Researcher: Which surface does this minibinder cover on the alkaline shock protein from Brochothrix?

Target: MVQALNHEELGQVEVAPEVLGVIASIAASEVEGVVDMHGTFYNALAEKFGRVNYTKGVKIDMINDAIVVDVYVTVAYGKAIPLVAEAVQENVQSTIYTMTNLDIREVNIHVVDIQIVKHA

Starting binder: PPPDEPVFPDMDLGDDDEEPPDRPFIPVELTRKNAPAQRRNFAIYRRLARRFAKRHPHLARSMLRFARQGLARLDELERRERQ

Predicted structure:
Amino acid sequence: MVQALNHEELGQVEVAPEVLGVIASIAASEVEGVVDMHGTFYNALAEKFGRVNYTKGVKIDMINDAIVVDVYVTVAYGKAIPLVAEAVQENVQSTIYTMTNLDIREVNIHVVDIQIVKHA
Amino acid sequence: PPPDEPVFPDMDLGDDDEEPPDRPFIPVELTRKNAPAQRRNFAIYRRLARRFAKRHPHLARSMLRFARQGLARLDELERRERQ
């Protein structure tokens, strides 16, 4: 097939899920109000395939050929949690799309802790 | 204690959980429209891979594989356009 016009056939490259996890972790940590990426990384041993945790605070999973991203964050005390969560969700989706052209439809944000941010 | 506002935080990525990382791989389409942005992104992945290489060698290898594959594909496309 001639590929001069067909964008879907210009080329494919393959990305490992842990790379998406790093992108998501960085994107989440950029959001104001996120103190730390918290929680247990996804462990592929739960599926008996021996996959490693990809990044702190992010799980990447494939369900019915759809990609599901779960992000676990610690939010600064005094921030409006729903607004921080929405910003994390939006920034993770946008950053993955910008960096990989993948449109992740399900990004779940889990606020697992609230911490006082230390200042001098 | 870690910095409260990290640009690239010190992430504990579990660098010694040696597992087969190749399943499942996710296809990413390279198009003429996204190629300039993706070339920039692949360069970013290479820099991140170097940052993680000591503490997270398996992650770094995965990032480098993606970046190398992408750059090689883009170089191939550019070569065809010149010929």

Modeller: It covers a strand near the target's N terminus and parts of two helices. The binder's strand, Ile26 to Thr31, forms backbone hydrogen bonds with target Gly11, Val13 and Val15, while its helices lie over target Val13, Val19, Val22 and Met99. All structures and effects on binding here are computational calls, not measurements.

Researcher: With the starting binder as the baseline, how would tyrosine in place of both Glu19 and Leu77 change the interaction?

Modeller: It is predicted to weaken greatly. Binder Glu19, in a loop, has no lasting target contact, and Leu77, on the second helix, only grazes target Leu10. The variant cannot be placed reliably, so the cause is unclear.

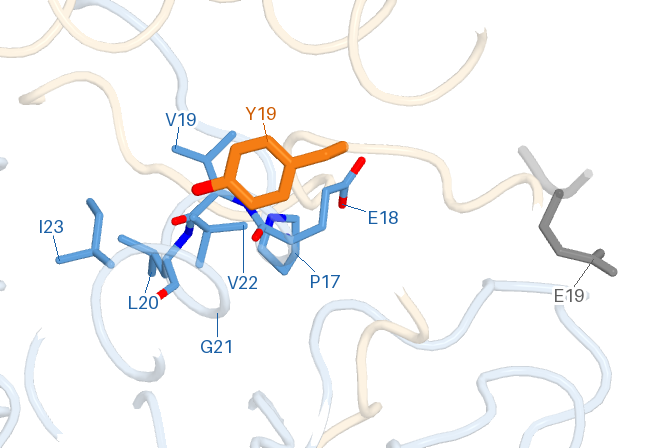
Tyrosine in place of Glu19, overlaid on the baseline pose, with the old side chain gray, the new orange and target Pro17 to Ile23 blue. Throughout, dashed lines are the polar contacts of just the one model drawn; the description keeps to bonds found in a majority of the models.

Researcher: Would a variant with arginine in place of Phe25 and isoleucine in place of Arg73 beat the baseline?

Modeller: Probably not; it is predicted to fall short. In the loop before the binder's strand, Arg25 keeps phenylalanine's contact with target Glu14 and adds Val15 and Ala16. On the second helix, Ile73 rests on target Val13, which arginine only brushed. But the binder shifts and its Gln69 loses a hydrogen bond to the target backbone, perhaps offsetting those gains.

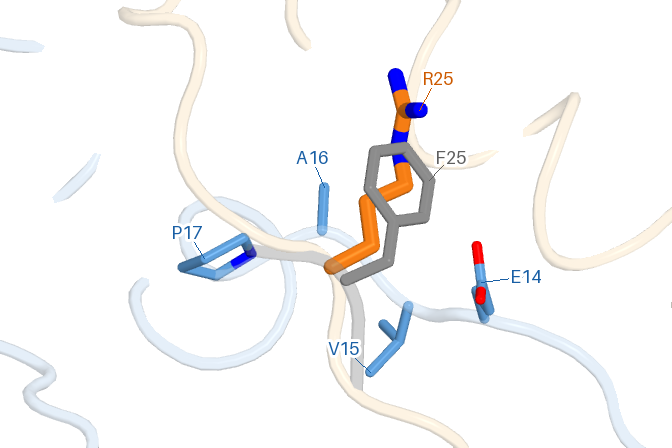
Arginine in place of Phe25, with target Glu14 to Pro17.

Researcher: With arginine in place of Lys33 and tryptophan in place of Leu77, would you call the binder stronger or weaker?

Modeller: Much weaker, by prediction. Binder Lys33, on the first helix, has no regular partner, and no dependable pose emerges. A large ring may fit poorly beside target Leu10, as the earlier tyrosine also suggests.

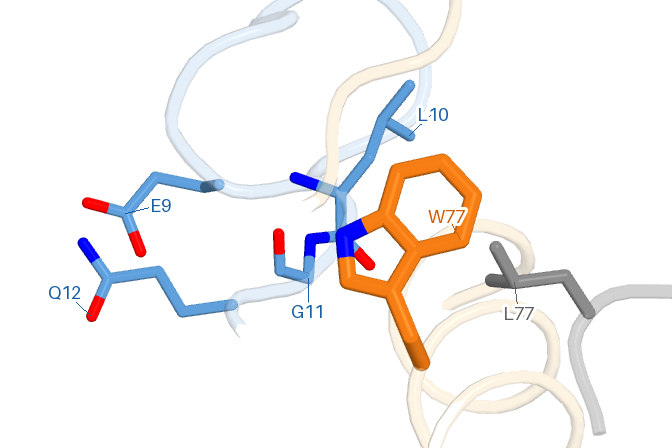
Tryptophan in place of Leu77, overlaid on the baseline pose, with target Glu9 to Gln12.

Researcher: How would glutamate in place of Arg23 and arginine in place of Phe25 change the interaction?

Modeller: It would weaken sharply in the model. The binder sits differently, and position 25 leaves target Glu14. Loop position 23 has no stable contact before or after, though reversing its charge near an acidic target strand might matter.

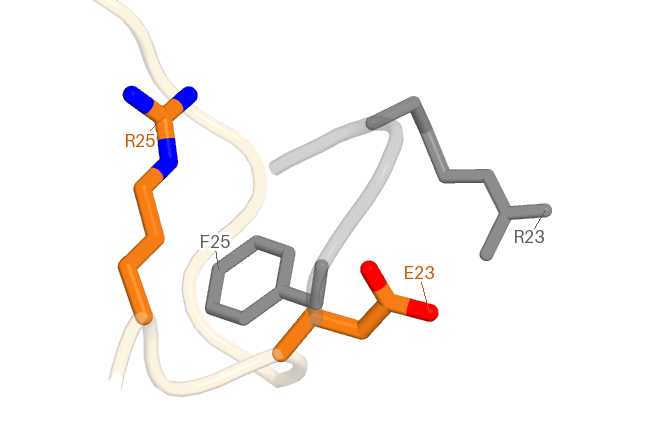
Glutamate in place of Arg23 and arginine in place of Phe25, with the old binder overlaid on the new pose.

Researcher: Would glutamate in place of Asp12 and leucine in place of Phe42 beat the baseline?

Modeller: Probably not; predicted binding falls far short. Binder Asp12, in a loop, skims target Lys56, and Phe42, on the first helix, skims target Val13. Such light contacts don't explain why the variant has no reliable pose.

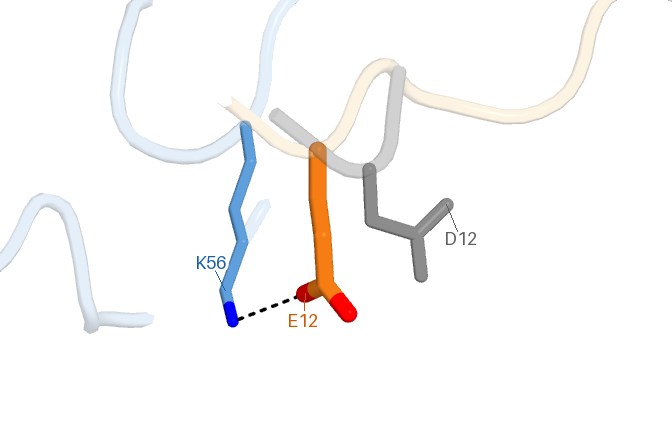
Glutamate in place of Asp12, with target Lys56.

Researcher: Stronger or weaker with glutamate in place of Asp4 and alanine in place of the binder's Ile26?

Modeller: Far weaker, as modelled. Binder position 4 stays disengaged. Ile26 nestles among target Val15, Pro17, Leu20, Ile67 and Leu102, whereas alanine holds no contact and the binder lies differently. A methyl group is probably too small for that hydrophobic pocket.

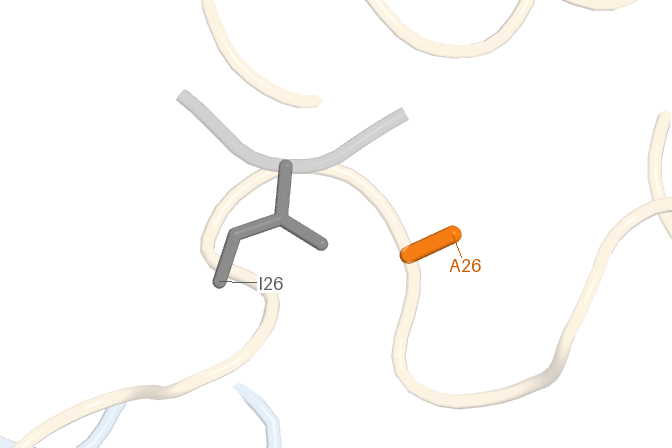
Alanine in place of binder Ile26, with the old binder overlaid on the new pose.

Researcher: What would aspartate in place of Thr31 and tyrosine in place of Gln69 do to binding?

Modeller: The prediction is a large loss, with no trustworthy pose. Binder Thr31 lies against target His7, while Gln69 touches target Val13 and hydrogen-bonds to the Glu14 backbone. Aspartate might be repelled by target Glu8 and Glu9, or tyrosine might crowd the strand.

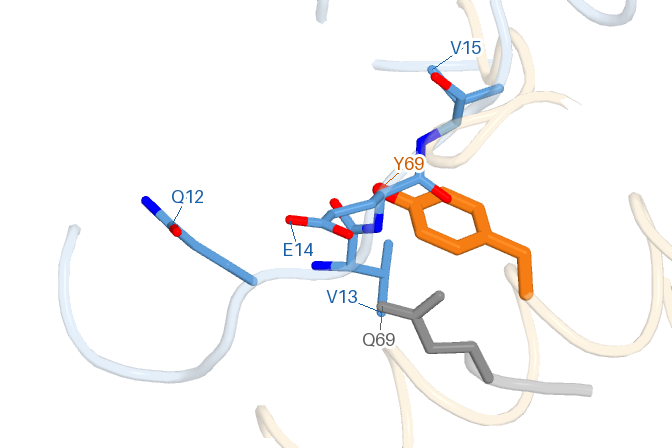
Tyrosine in place of Gln69, overlaid on the baseline pose, with target Gln12 to Val15.

Researcher: Would a binder with leucine in place of both Ile26 and Arg73 outdo the baseline?

Modeller: Probably not; it is computed to bind far worse, and its placement is uncertain. Leucine branches farther from the backbone than isoleucine, so it may suit the strand and pocket less well. Losing binder Arg73, lightly touching target Leu10, Gly11 and Val13, could also contribute.

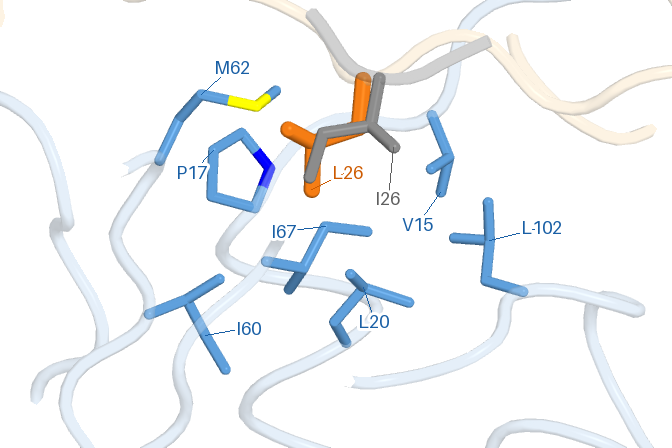
Leucine in place of binder Ile26, with target Val15, Pro17, Leu20, Ile67 and Leu102.

Researcher: Is the binder stronger or weaker with leucine in place of Phe25 and phenylalanine in place of Leu77?

Modeller: Much weaker is the prediction, with no settled pose. The original residues meet target Glu14 and, faintly, Leu10. Another aromatic at binder position 77 makes bulk there suspect, although each came with a second replacement.

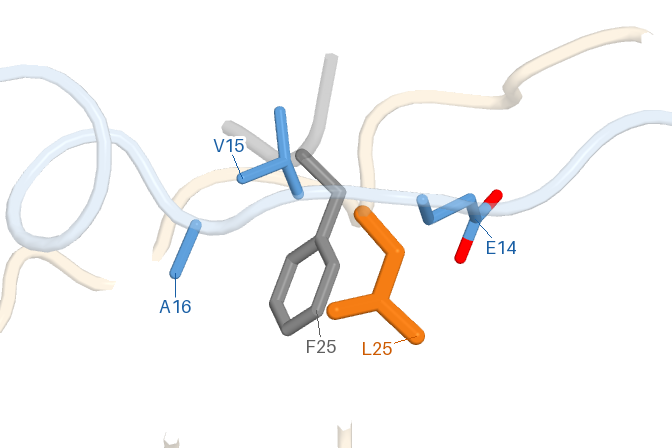
Leucine in place of Phe25, overlaid on the baseline pose, with target Glu14 to Ala16.

Researcher: How would arginine in place of Phe25 and methionine in place of Gln38 change the interaction?

Modeller: They are predicted to strengthen it, and both enter the baseline. On the binder's first helix, Gln38 hydrogen-bonded to the backbone of target Thr98; methionine instead lies against Met99 and Thr100, plausibly a good nonpolar match. Binder Arg25 stays against target Glu14, now offering an opposite charge, and binder Arg23 gains a hydrogen bond to the target's Ile60 backbone. Neither replacement can take sole credit.

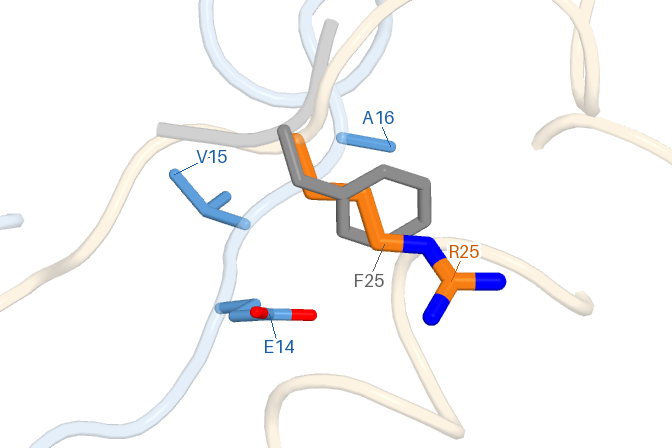
Arginine in place of Phe25, with target Glu14, Val15 and Ala16.

Researcher: Would serine in place of Leu13 and histidine in place of Met38 beat this new baseline?

Modeller: Probably not; it falls far short in the prediction and cannot be positioned with confidence. Binder Leu13, in a loop, only brushes target Thr55 and Lys56. Histidine, stiffer and more polar than methionine, may fit target Met99 poorly.

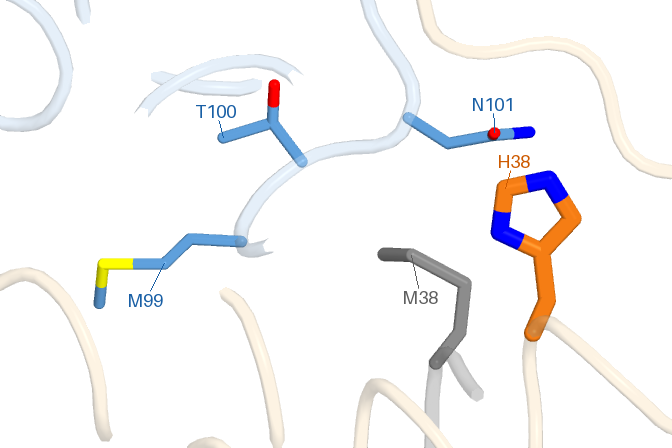
Histidine in place of Met38, with target Met99, Thr100 and Asn101.

Researcher: Stronger or weaker with methionine in place of Glu19 and leucine in place of Phe42?

Modeller: Far weaker, as computed, with no dependable pose. Neither original residue makes much target contact. Both trials with leucine at binder position 42 fare badly, so phenylalanine may support the binder's own fold.

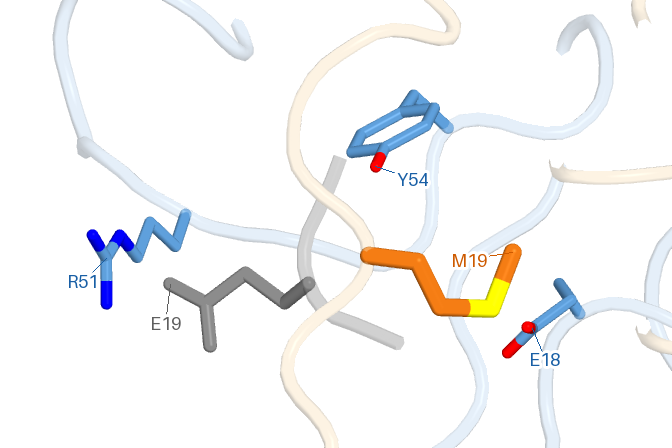
Methionine in place of Glu19, overlaid on the baseline pose, with target Glu18, Arg51 and Tyr54.

Researcher: How would arginine in place of Tyr45 and asparagine in place of Leu59 affect binding?

Modeller: They are expected to weaken it greatly. On the first helix, Arg45 still reaches target Met99 but lacks tyrosine's hydrogen bond to that backbone and its contact with Ile23. On the second, Asn59 keeps target Val22 but loses Glu18, and the binder shifts. These polar replacements probably cover the largely hydrophobic helices poorly.

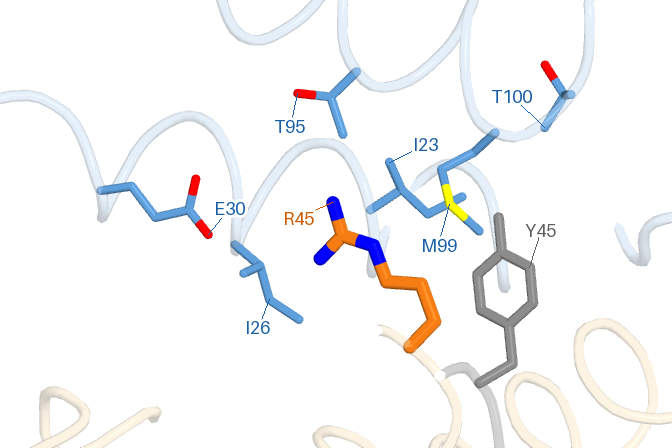
Arginine in place of Tyr45, with target Ile23, Ile26, Met99 and Thr100.

Researcher: Would tyrosine in place of Asn34 and tryptophan in place of Phe66 beat the baseline?

Modeller: Probably not; modelled binding is far worse. Binder Phe66, on the second helix, spans target Val13, Glu14 and Val15. In the variant's different pose, tryptophan meets target Phe49, and binder position 34 grazes target Glu14 instead of Asn101. The larger ring may not fit the original site.

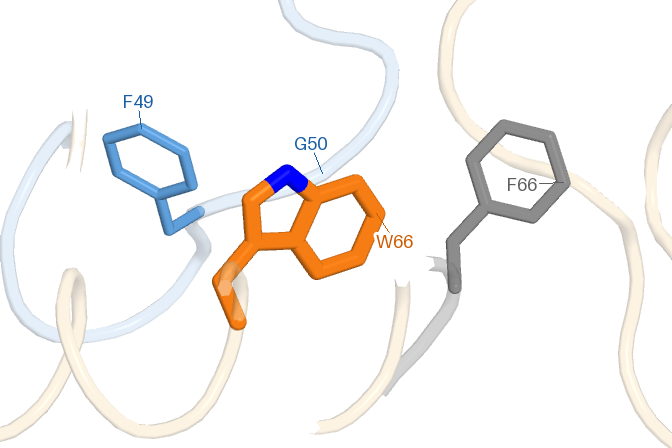
Tryptophan in place of Phe66, with target Phe49 and Gly50 and the old binder overlaid on the new pose.

Researcher: With tyrosine in place of His58 and isoleucine in place of Gln69, is it stronger or weaker?

Modeller: Neither; predicted binding is comparable, so the baseline stays. Binder position 58 has no persistent contact either way, and isoleucine rests on target Val13 as glutamine does, which may be enough.

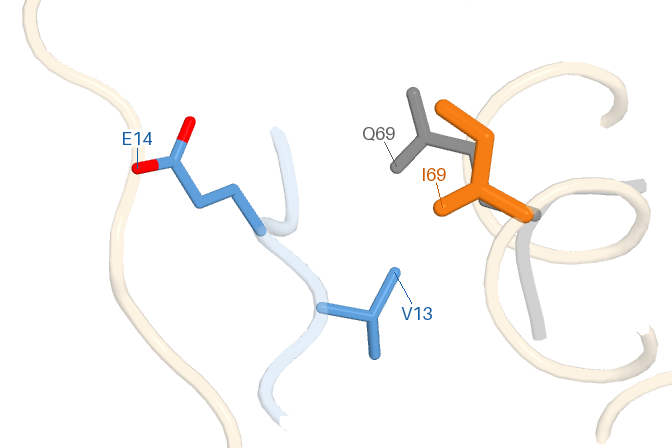
Isoleucine in place of Gln69, with target Val13 and Glu14.

Researcher: How would valine in place of Glu29 and asparagine in place of Leu77 change the interaction?

Modeller: They would strengthen it in the model, and both are carried forward. Binder Glu29 hydrogen-bonded to target Gln12 but sat near the like-charged Glu9. Valine, well suited to strands, gives up that bond and touches both, probably relieving repulsion. Binder Asn77 keeps contact with target Leu10 and adds a hydrogen bond to its backbone as the pose shifts. Either replacement, or both, could be responsible.

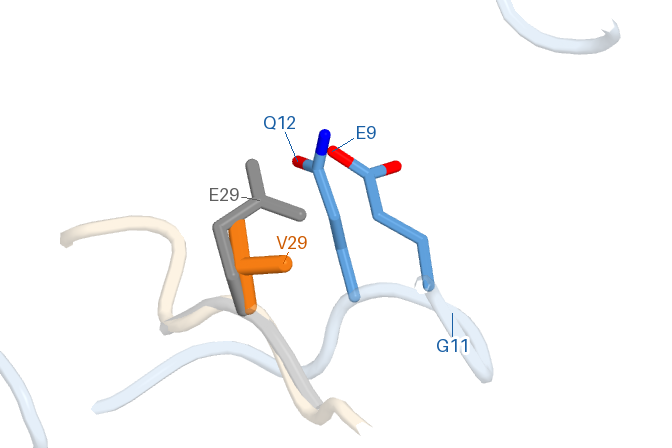
Valine in place of Glu29, with target Glu9, Gly11 and Gln12.

Researcher: Would arginine in place of both Lys33 and Gln69 beat that baseline?

Modeller: Probably not; they are predicted to be about even, and neither replacement is kept. Binder Arg33 just reaches target Glu8. Arg69 loses the hydrogen bond to target Glu14's backbone and only skims Val13. The shifted pose adds a salt bridge from binder Arg23 to target Glu18, which may compensate.

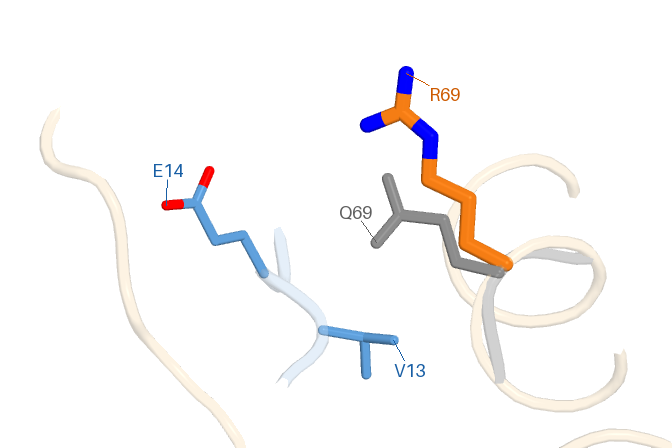
Arginine in place of Gln69, with target Val13 and Glu14.

Researcher: Stronger or weaker with histidine in place of Met38 and asparagine in place of Gln69?

Modeller: Much weaker, by prediction. The binder shifts, and its His38 keeps target Thr100 but loses Met99. The shorter Asn69 hardly reaches target Val13 and loses the bond to Glu14's backbone. Arginine lost that bond without an overall cost, so histidine is the likelier cause, though not isolated.

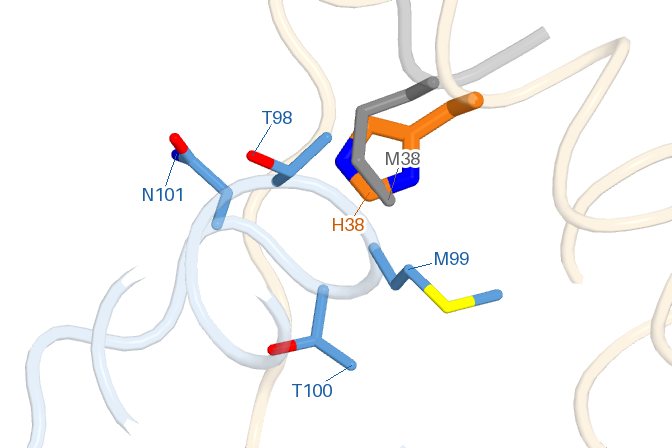
Histidine in place of Met38, with target Thr98 to Asn101.

Researcher: How would lysine in place of Tyr45 and leucine in place of Phe66 change the interaction?

Modeller: It is predicted to weaken severely, leaving no reliable pose. The binder loses one ring over target Ile23 and Met99 and another over target Val13 to Val15. Lysine and leucine probably cannot supply the same broad nonpolar cover.

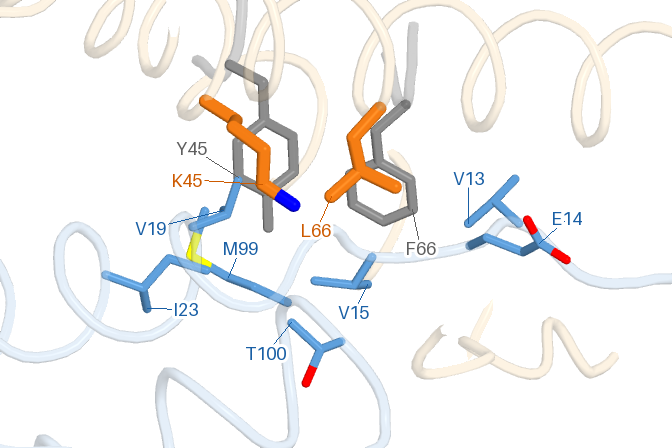
Lysine in place of Tyr45 and leucine in place of Phe66, with target Val13, Val15, Ile23 and Met99.

Researcher: Which design comes out best overall?

Modeller: The one carrying Arg25, Val29, Met38 and Asn77. It is predicted to bind better than the start, with a confidently modelled interface where Arg25 forms a salt bridge with target Glu14.

Final binder: PPPDEPVFPDMDLGDDDEEPPDRPRIPVVLTRKNAPAMRRNFAIYRRLARRFAKRHPHLARSMLRFARQGLARLDENERRERQ

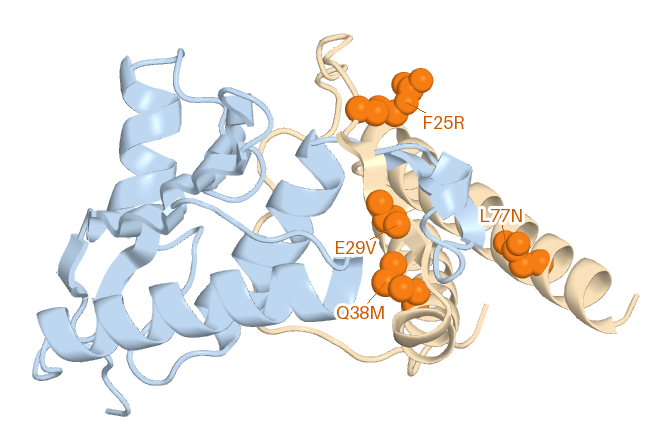
The final complex, target pale blue and binder pale orange, with side chains that differ from the start as orange spheres.

Researcher: What does this target want from a binder?

Modeller: The predictions favor a binder strand paired with the target's, with Ile26 in the hydrophobic pocket and Val28 and Leu30 against target Val13. On the binder's helices, they favor aromatic Tyr45 and Phe66 and nonpolar Met38 and Leu59. Around that core, they favor positive Arg25 beside target Glu14, uncharged Val29 beside target Glu9, and Asn41 and Asn77 hydrogen-bonding to the target backbone. Binder position 69 appears to tolerate isoleucine or arginine.

Since the replacements come in pairs, each preference is an inference. With that caution, the predictions argue against shrinking or reshaping binder Ile26, aromatics at 77, histidine at 38, leucine at 42, positive charge at 45 and resizing Phe66.